Engineer: The starting design is an antibody Fv: VH: EVTLKESGPALVKPTQTLTLTCTFSGFSVSAPNINVGWIRQPPGKALEWLANILYKNFKVYNPSLKNRLTISKDTSKNQVVLTMTNMDPVDTATYYCARYYQFAIDVWGQGTMVTVSS VL: DIQMTQSPSSLSASVGDRVTITCLASEDIKGLLAWYQQKPGKAPKLLIYAASKLDSGVPSRFSGSGSGTDYTLTISSLQPEDFATYYCQQARPSKPTFGGGTKVEIK
Its target is a cupin, possibly just one domain of it: MVHVLRAAERAPSASRTIKFEGEAYGTGISFFSVDNEPGQGPALHVHPYAETWIVKSGRARLVAGEETLDIGPNDIAVMPGNTPHKFTNIGPDRLVIICIHANGTIVQDDLE

Predicted complex (target, then binder):
């Protein structure tokens, strides 16, 4: 059976971020669809599984372990499991980024 | 085959600093997707987590012991090192190093018994 | 801290018995639960990860179940080599915690 999660049925949110946990639908992934303003981004955190980021538009500064690098439109970044990381929209435009988690539920340990 | 081996003193006097070394065989201490840690077990008691070193050297410590613990990697020797200061007889335990992969410890060292006494 | 409450602390059983051990987490651990077996004088050994997945080489008489805060290890037909202490662990990278252990003894 096809499952369709209609946009009109999601609760209104001040954030444009969409969260999906696929376990209830029999899929082994979860994701965030992020659309944020310059200066926004998550604090340092870690997952026991890998995470793949697809930048759809805008630019982000990624911190992963001891590395810092900038990513931009159509870049794909892979965060291995157990890698502490964060990103920040470095502007000047909105950042649209899909963050795919290799797990059916989102597990996040905040480190700061 | 991946193995971990702990080494260090069997006997430590109160107030001294304990240094334990975990040597990896068959696997690089710098490999992605894993973290490495230390766990201890007092005789007849439960397992207690001490510290982990995550990928790219991010370090996390048991909060009750964090001011006494330091964990580090030595990539040239393929080792992880734990230092624990101000040892006390209650710290007498078997100390294990452990490799975490994804959702569990997939490889344990054999453990090293450390006795703290005068 | 996520507290792991394991019960019972010990049990006596006969070869062939079905054995059930429980582990309760103080908050939802999203299925990030591992089970370890430890025999006297030996290091622990992984049995089950992600609540229900058997590690390679682990006999099929071992099974894990549960979600949220409630988790169970089951041994369907106890064998002589299964007399050991069993530990659960929530295995989050930043602060994993262990249950208190369950000693399984021969009756």
């Amino acid at each position: 059976m096809v499952h369709v999660l209609r946009a009109a049925e999601r609760a209104p949110s001040a954030s444009r971020t969409i969260k999906f946990e696929g376990e209830a639908y029999g899929t082994g992934i979860s994701f965030f669809s992020v659309d944020n303003e310059p200066g926004q981004g998550p604090a340092l955190h870690v997952h026991p599984y890998a995470e793949t980021w697809i930048v759809k538009s805008g630019r982000a500064r990624l911190v992963a372990g001891e590395e810092t690098l900038d990513i931009g439109p159509n870049d794909i970044a892979v965060m291995p499991g157990n890698t502490p990381h964060k990103f920040t929209n470095i502007g000047p435009d909105r950042l649209v980024i899909i963050c795919i988690h290799a797990n059916g539920t989102i597990v996040q340990d905040d480190l700061e | 085959e991946v193995t971990l081996k702990e080494s260090g003193p069997a006997l430590v006097k109160p107030t001294q600093t304990l240094t334990l070394t975990c040597t990896f065989s068959g696997f690089s201490v710098s490999a992605p997707n894993i973290n490495v840690g230390w766990i201890r077990q007092p005789p007849g008691k439960a397992l207690e987590w001490l510290a982990n070193i995550l990928y790219k050297n991010f370090k996390v410590y048991n909060p009750s012991l964090k001011n006494r613990l330091t964990i580090s990697k030595d990539t040239s020797k393929n080792q992880v090192v734990l230092t624990m200061t101000n040892m006390d007889p209650v710290d007498t335990a078997t100390y294990y190093c452990a490799r975490y992969y994804q959702f569990a410890i997939d490889v344990w060292g054999q453990g090293t018994m450390v006795t703290v006494s005068s | 801290d996520i507290q792991m409450t394991q019960s019972p602390s010990s049990l006596s059983a006969s070869v062939g018995d079905r054995v059930t051990i429980t582990c309760l987490a103080s908050e939802d651990i999203k299925g990030l639960l591992a089970w370890y077996q430890q025999k006297p004088g030996k290091a622990p050994k992984l049995l089950i990860y992600a609540a229900s997945k058997l590690d390679s080489g682990v006999p099929s008489r071992f099974s894990g179940s549960g979600s949220g805060t409630d988790y169970t290890l089951t041994i369907s037909s106890l064998q002589p080599e299964d007399f050991a202490t069993y530990y659960c662990q929530q295995a989050r990278p930043s602060k994993p915690t262990f249950g208190g252990g369950t000693k399984v003894e021969i009756k």
How does the design sit?

Analyst: All structures and binding effects here are computed, and none is tested experimentally. Numbering is sequential along each chain. HC and LC mark the binder's heavy and light chains, and unprefixed residues are the target's.

The Fv rests on target loops. HC N33 and HC Y55 hydrogen-bond to N82, HC F58 lies against L44, P84 and L111, and HC F103 meets P48. LC L32 touches V107, while LC R92 and LC S94 make polar contacts with D109.

Engineer: Up, down or flat: binding after HC F to W at position 103?

Analyst: Up, by prediction. Phenylalanine reaches only P48, whereas tryptophan also contacts V46, H47, V107 and D109 and hydrogen-bonds to N82. Its larger ring and NH donor probably help it span these loops, though HC Y55 loses its backbone bond to N82. This becomes the parent sequence, the baseline for the next step.

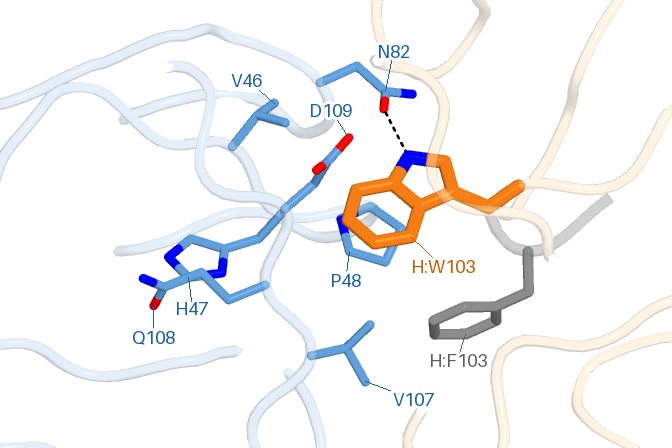
HC F to W at position 103 near V46, P48 and N82, with the old side chain gray, the new orange and target residues blue. Only one of the repeated predictions is pictured each time, with dashes for its possible hydrogen bonds; the text counts only contacts that most of the models share.

Engineer: Does HC N to K at position 57 tend to improve or spoil binding?

Analyst: Neither, in the model. Lysine, like asparagine, only grazes E66, so its charge finds no firm partner. The parent sequence stays.

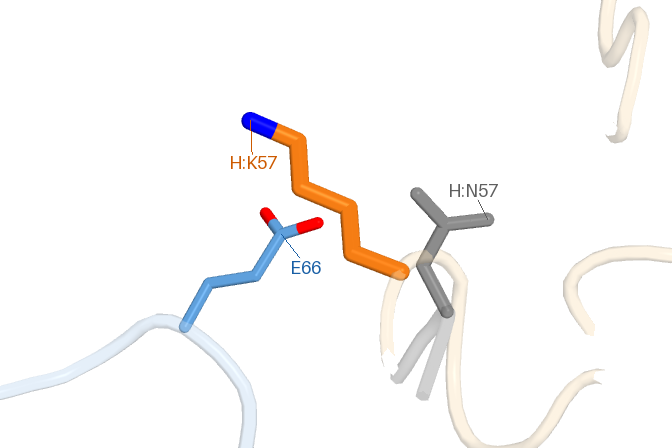
HC N to K at position 57, beside E66.

Engineer: Is the binder worse after HC L to D at position 54 and LC S to E at position 94?

Analyst: Yes, it is predicted to bind far worse, with no reliable placement. In the parent sequence, the leucine touches L111 and the serine hydrogen-bonds to D109. Acids plausibly suit neither a hydrophobic neighbor nor an acidic one, but the effects cannot be separated. Both are dropped.

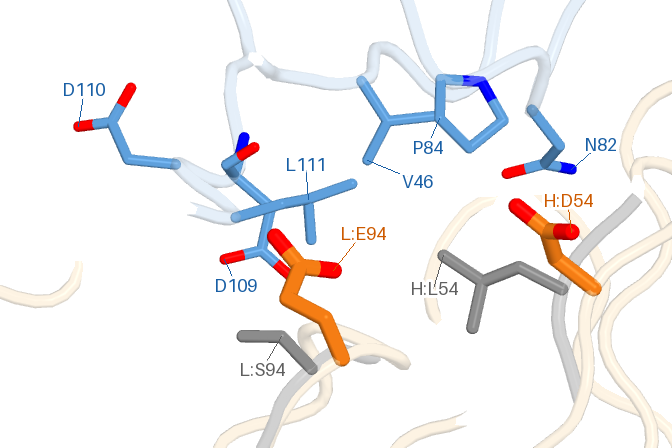
HC L to D at position 54 and LC S to E at position 94, overlaid on the earlier pose near D109 and L111.

Engineer: Up, down or flat after HC N to I at position 35 and LC S to K at position 94?

Analyst: Predicted binding is flat. Isoleucine trades a hydrogen bond to N82 for packing. Lysine loses serine's side-chain bond to D109, keeps the backbone one and reaches L111. These trades may cancel, and neither is kept.

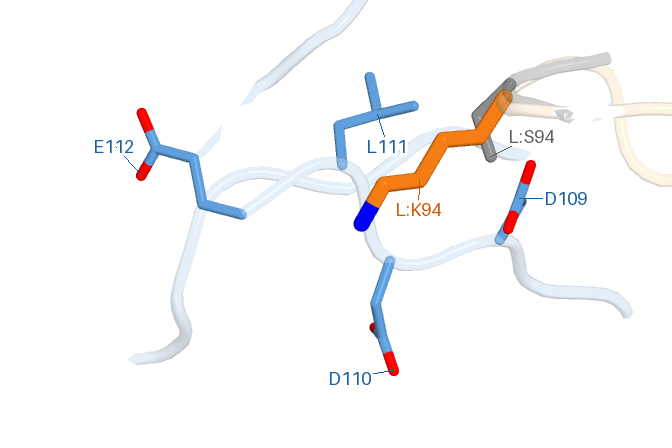
LC S to K at position 94, near D109 and L111.

Engineer: Does HC N to R at position 57 help or hurt?

Analyst: It seems to do neither to computed binding. A marginal contact with E66 becomes a salt bridge, perhaps offset by the cost of shedding water. Asparagine stays.

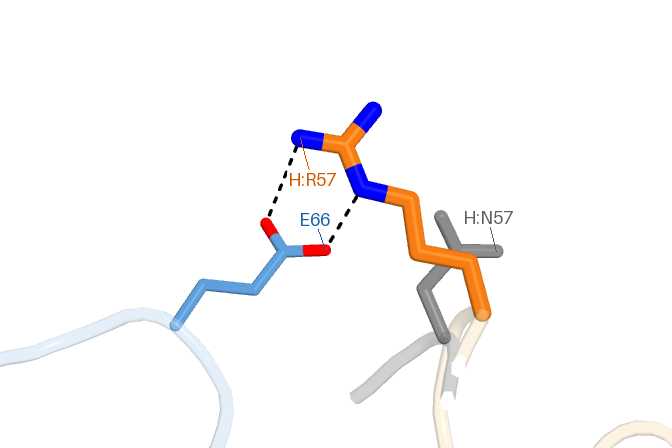
HC N to R at position 57, beside E66.

Engineer: Is binding worse after HC F to Y at position 58?

Analyst: No, it is predicted to be about the same. The ring still meets L44, P84 and L111, and the new hydroxyl bonds to the L111 backbone without evident benefit. Phenylalanine stays.

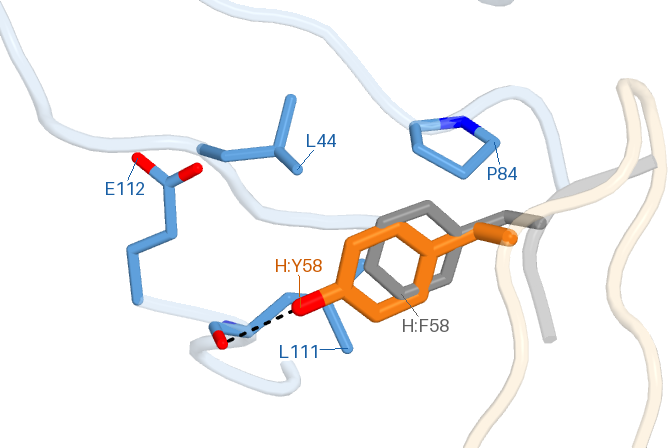
HC F to Y at position 58, among L44, P84 and L111.

Engineer: Which way does binding go after LC P to T at position 93?

Analyst: Up, in the model. Both residues lie against D109, so that contact does not explain it. Elsewhere, HC L54 gains contact with N82 and HC Y55 with P80, while HC N35 loses its bond to N82. Replacing a rigid proline may let the interface resettle. Threonine joins the parent sequence.

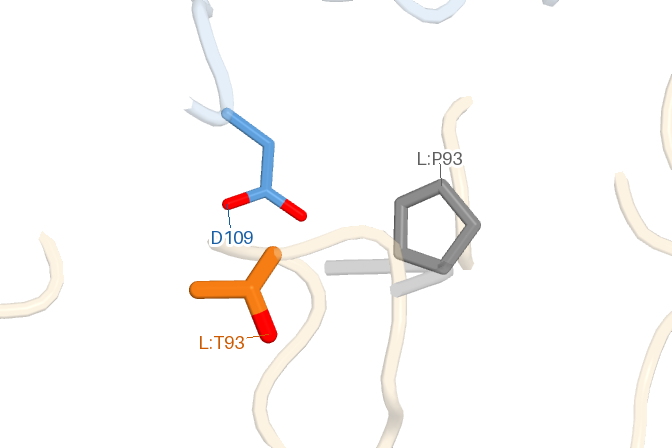
LC P to T at position 93, beside D109.

Engineer: Do HC Q to I at position 102 and HC W to M at position 103 improve or spoil binding?

Analyst: They are expected to spoil it badly, and no dependable pose emerges. Glutamine only brushes P48, Y49 and N103, so losing tryptophan's broad contacts is the likelier cause, though this step does not isolate it. Both are discarded.

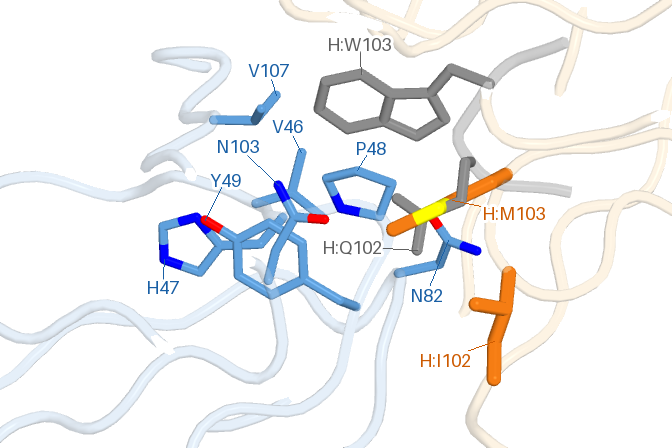
HC Q to I at position 102 and HC W to M at position 103, near P48, Y49 and N82.

Engineer: Is it a worse binder after LC L to V at position 32?

Analyst: Yes, far worse by prediction, and its placement becomes uncertain. Leucine rests on V107, which the shorter valine may fail to reach. Leucine stays.

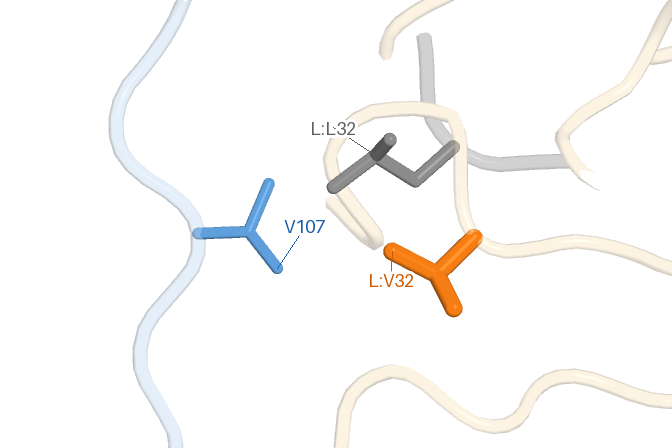
LC L to V at position 32, beside V107.

Engineer: Up, down or flat after HC W to F at position 103?

Analyst: Sharply down in the model, with no trustworthy pose. Phenylalanine cannot donate the hydrogen bond to N82 and probably covers less of the surface between V46 and V107. Tryptophan stays.

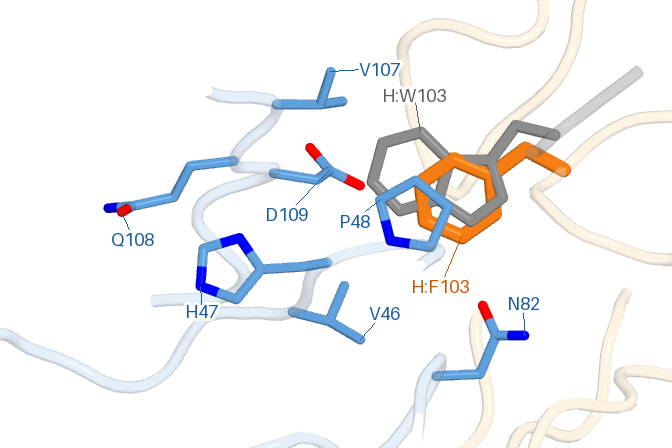
HC W to F at position 103, near V46, N82 and V107.

Engineer: Does LC T to N at position 93 improve or spoil things?

Analyst: Neither, as predicted. Both small polar residues contact D109, although HC N33 loses its packing against G81. The parent sequence keeps threonine.

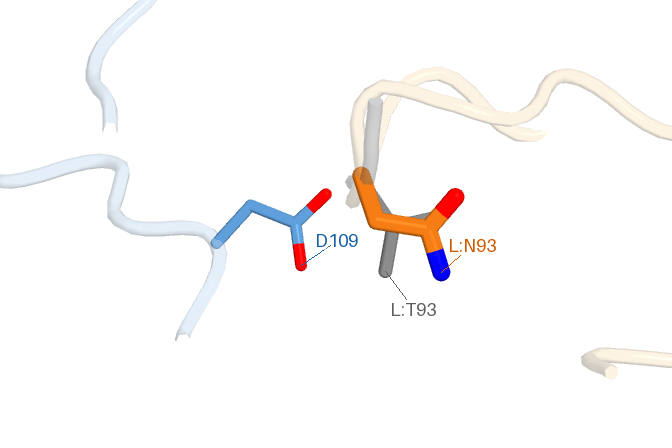
LC T to N at position 93, beside D109.

Engineer: Is binding worse after HC I to Y at position 34 and HC K to S at position 56?

Analyst: Yes, computed binding is far worse, and the pose changes. Before, isoleucine skims N82, and lysine skims E67 and T83. Now tyrosine has no stable target contact, and serine sits by P48 and D109. The bulky tyrosine might distort its loop, but either mutation could be responsible. Neither is kept.

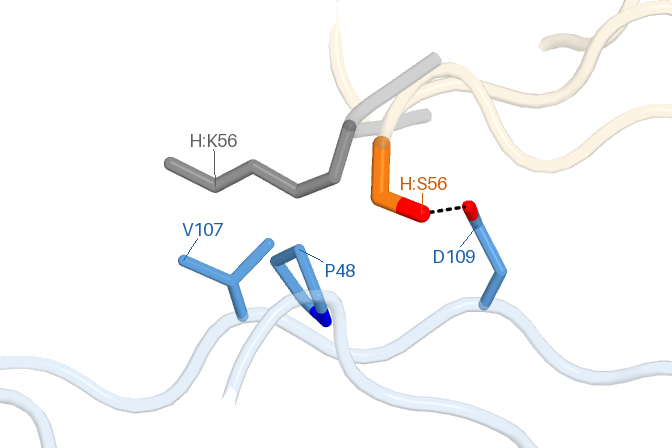
HC K to S at position 56 near P48 and D109, with the old binder overlaid on the new pose.

Engineer: Up, down or flat after HC Y to W at position 55 and HC K to T at position 56?

Analyst: Predicted binding goes up. Tryptophan retains tyrosine's contacts with P80 and N82, adds T83, and hydrogen-bonds to T83 and the backbones of G81 and N82. Threonine settles against G65, T83 and P84, where lysine made only glancing contact. Together they appear to fit this loop more closely, and both carry forward.

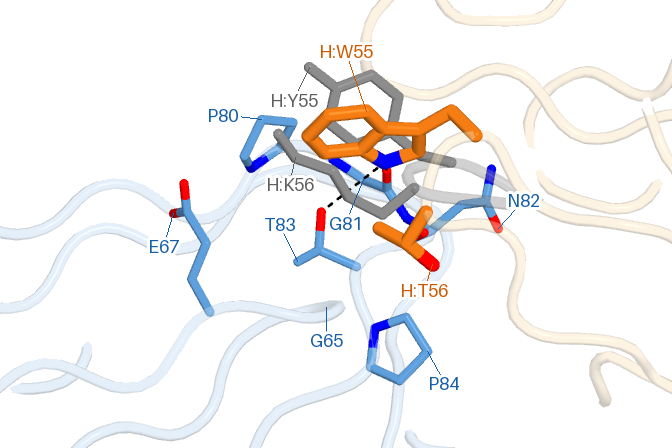
HC Y to W at position 55 and HC K to T at position 56, near G65 and P80 through P84.

Engineer: In this parent sequence, does HC W to F at position 103 help or hurt?

Analyst: It hurts modeled binding greatly. Phenylalanine touches only P48 and Y49, giving up V46, H47, V107, D109 and the bond to N82. New contacts from HC N35 and LC K30 apparently cannot compensate, so tryptophan remains.

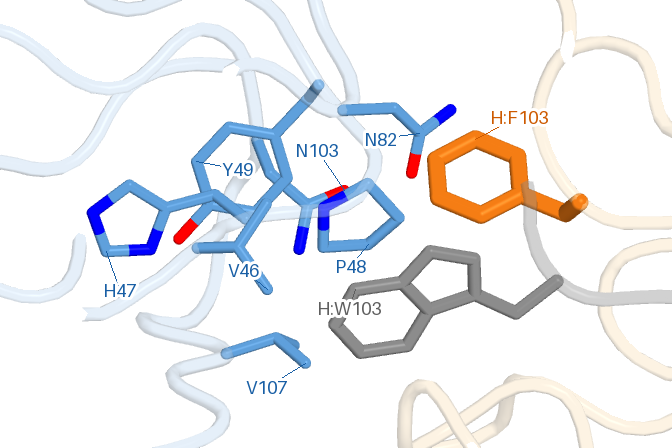
HC W to F at position 103, near P48, Y49 and N82.

Engineer: Is the binder worse after HC N to D at position 33 and HC Q to E at position 102?

Analyst: No, it is expected to bind about the same. Aspartate reproduces asparagine's contacts with G81 and N82, and glutamate, like glutamine, hardly reaches P48. Neither is adopted.

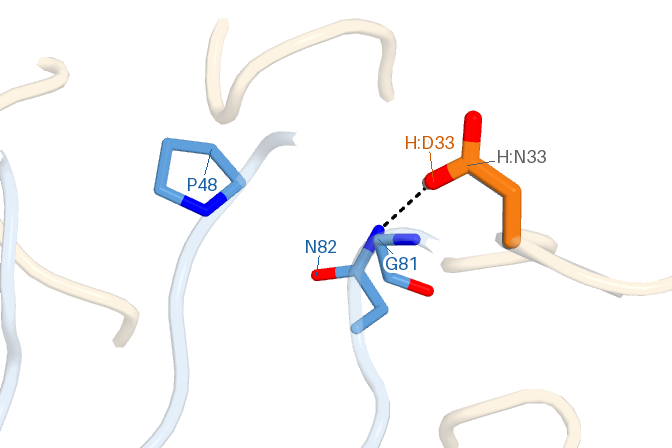
HC N to D at position 33, near G81 and N82.

Engineer: Up, down or flat after HC N to G at position 33 and HC Q to M at position 102?

Analyst: Up, by prediction. Glycine gives up G81 and the side-chain bond to N82 but keeps the backbone bond. Methionine lies against P48 and Y49, which glutamine only grazes. A nonpolar chain plausibly suits those rings, though glycine may also contribute. Both enter the parent sequence.

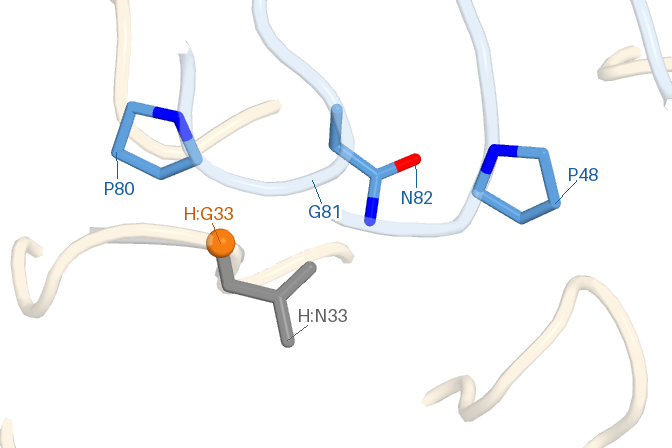
HC N to G at position 33, near G81 and N82.

Engineer: Do HC F to Y at position 58 and HC W to S at position 103 improve or spoil binding?

Analyst: They spoil predicted binding severely. Tyrosine preserves the contacts with P84 and L111, but serine replaces tryptophan's network with a faint touch on P48, and HC M102 loses P48 and Y49. Since tyrosine alone is neutral in an earlier step, serine is the probable cause. Both are dropped.

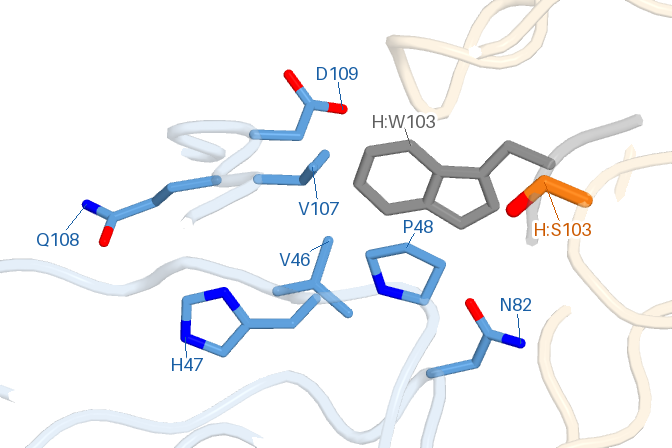
HC W to S at position 103, near P48, N82 and V107.

Engineer: Which design is best overall?

Analyst: The one carrying HC G33, HC W55, HC T56, HC M102, HC W103 and LC T93. It is predicted to bind far better than the start, with a confidently modeled interface. Its sequence is: VH: EVTLKESGPALVKPTQTLTLTCTFSGFSVSAPGINVGWIRQPPGKALEWLANILWTNFKVYNPSLKNRLTISKDTSKNQVVLTMTNMDPVDTATYYCARYYMWAIDVWGQGTMVTVSS VL: DIQMTQSPSSLSASVGDRVTITCLASEDIKGLLAWYQQKPGKAPKLLIYAASKLDSGVPSRFSGSGSGTDYTLTISSLQPEDFATYYCQQARTSKPTFGGGTKVEIK

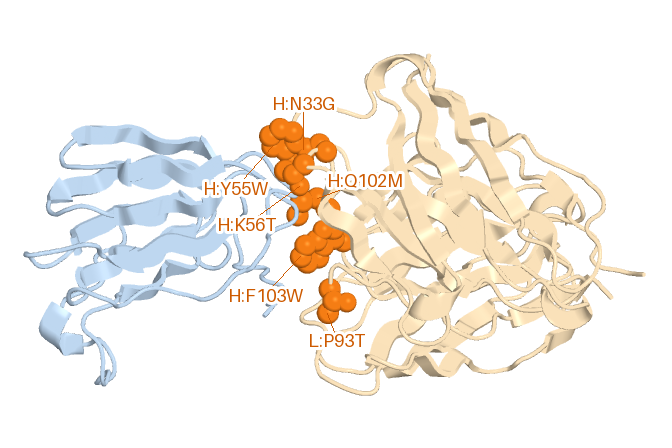
The final complex, with the target pale blue, the binder pale orange and side chains that differ from the start as orange spheres.

Engineer: What does this target want from a binder?

Analyst: The predictions favor tryptophan at HC 103 most clearly, bridging V46 through P48, N82, V107 and D109. They favor HC W55 paired with HC T56 along P80 through P84, and HC G33 paired with nonpolar HC M102, which covers P48 and Y49. HC 58 accepts phenylalanine or tyrosine. On the light chain, they favor leucine at LC 32 against V107 and a small polar residue at LC 93, with the LC 94 backbone bonded to D109.

They argue against shrinking HC 103 or LC 32, placing acids at both HC 54 and LC 94, or combining HC Y34 with HC S56. An extra salt bridge to E66 or hydrogen bond to L111 brings no predicted gain.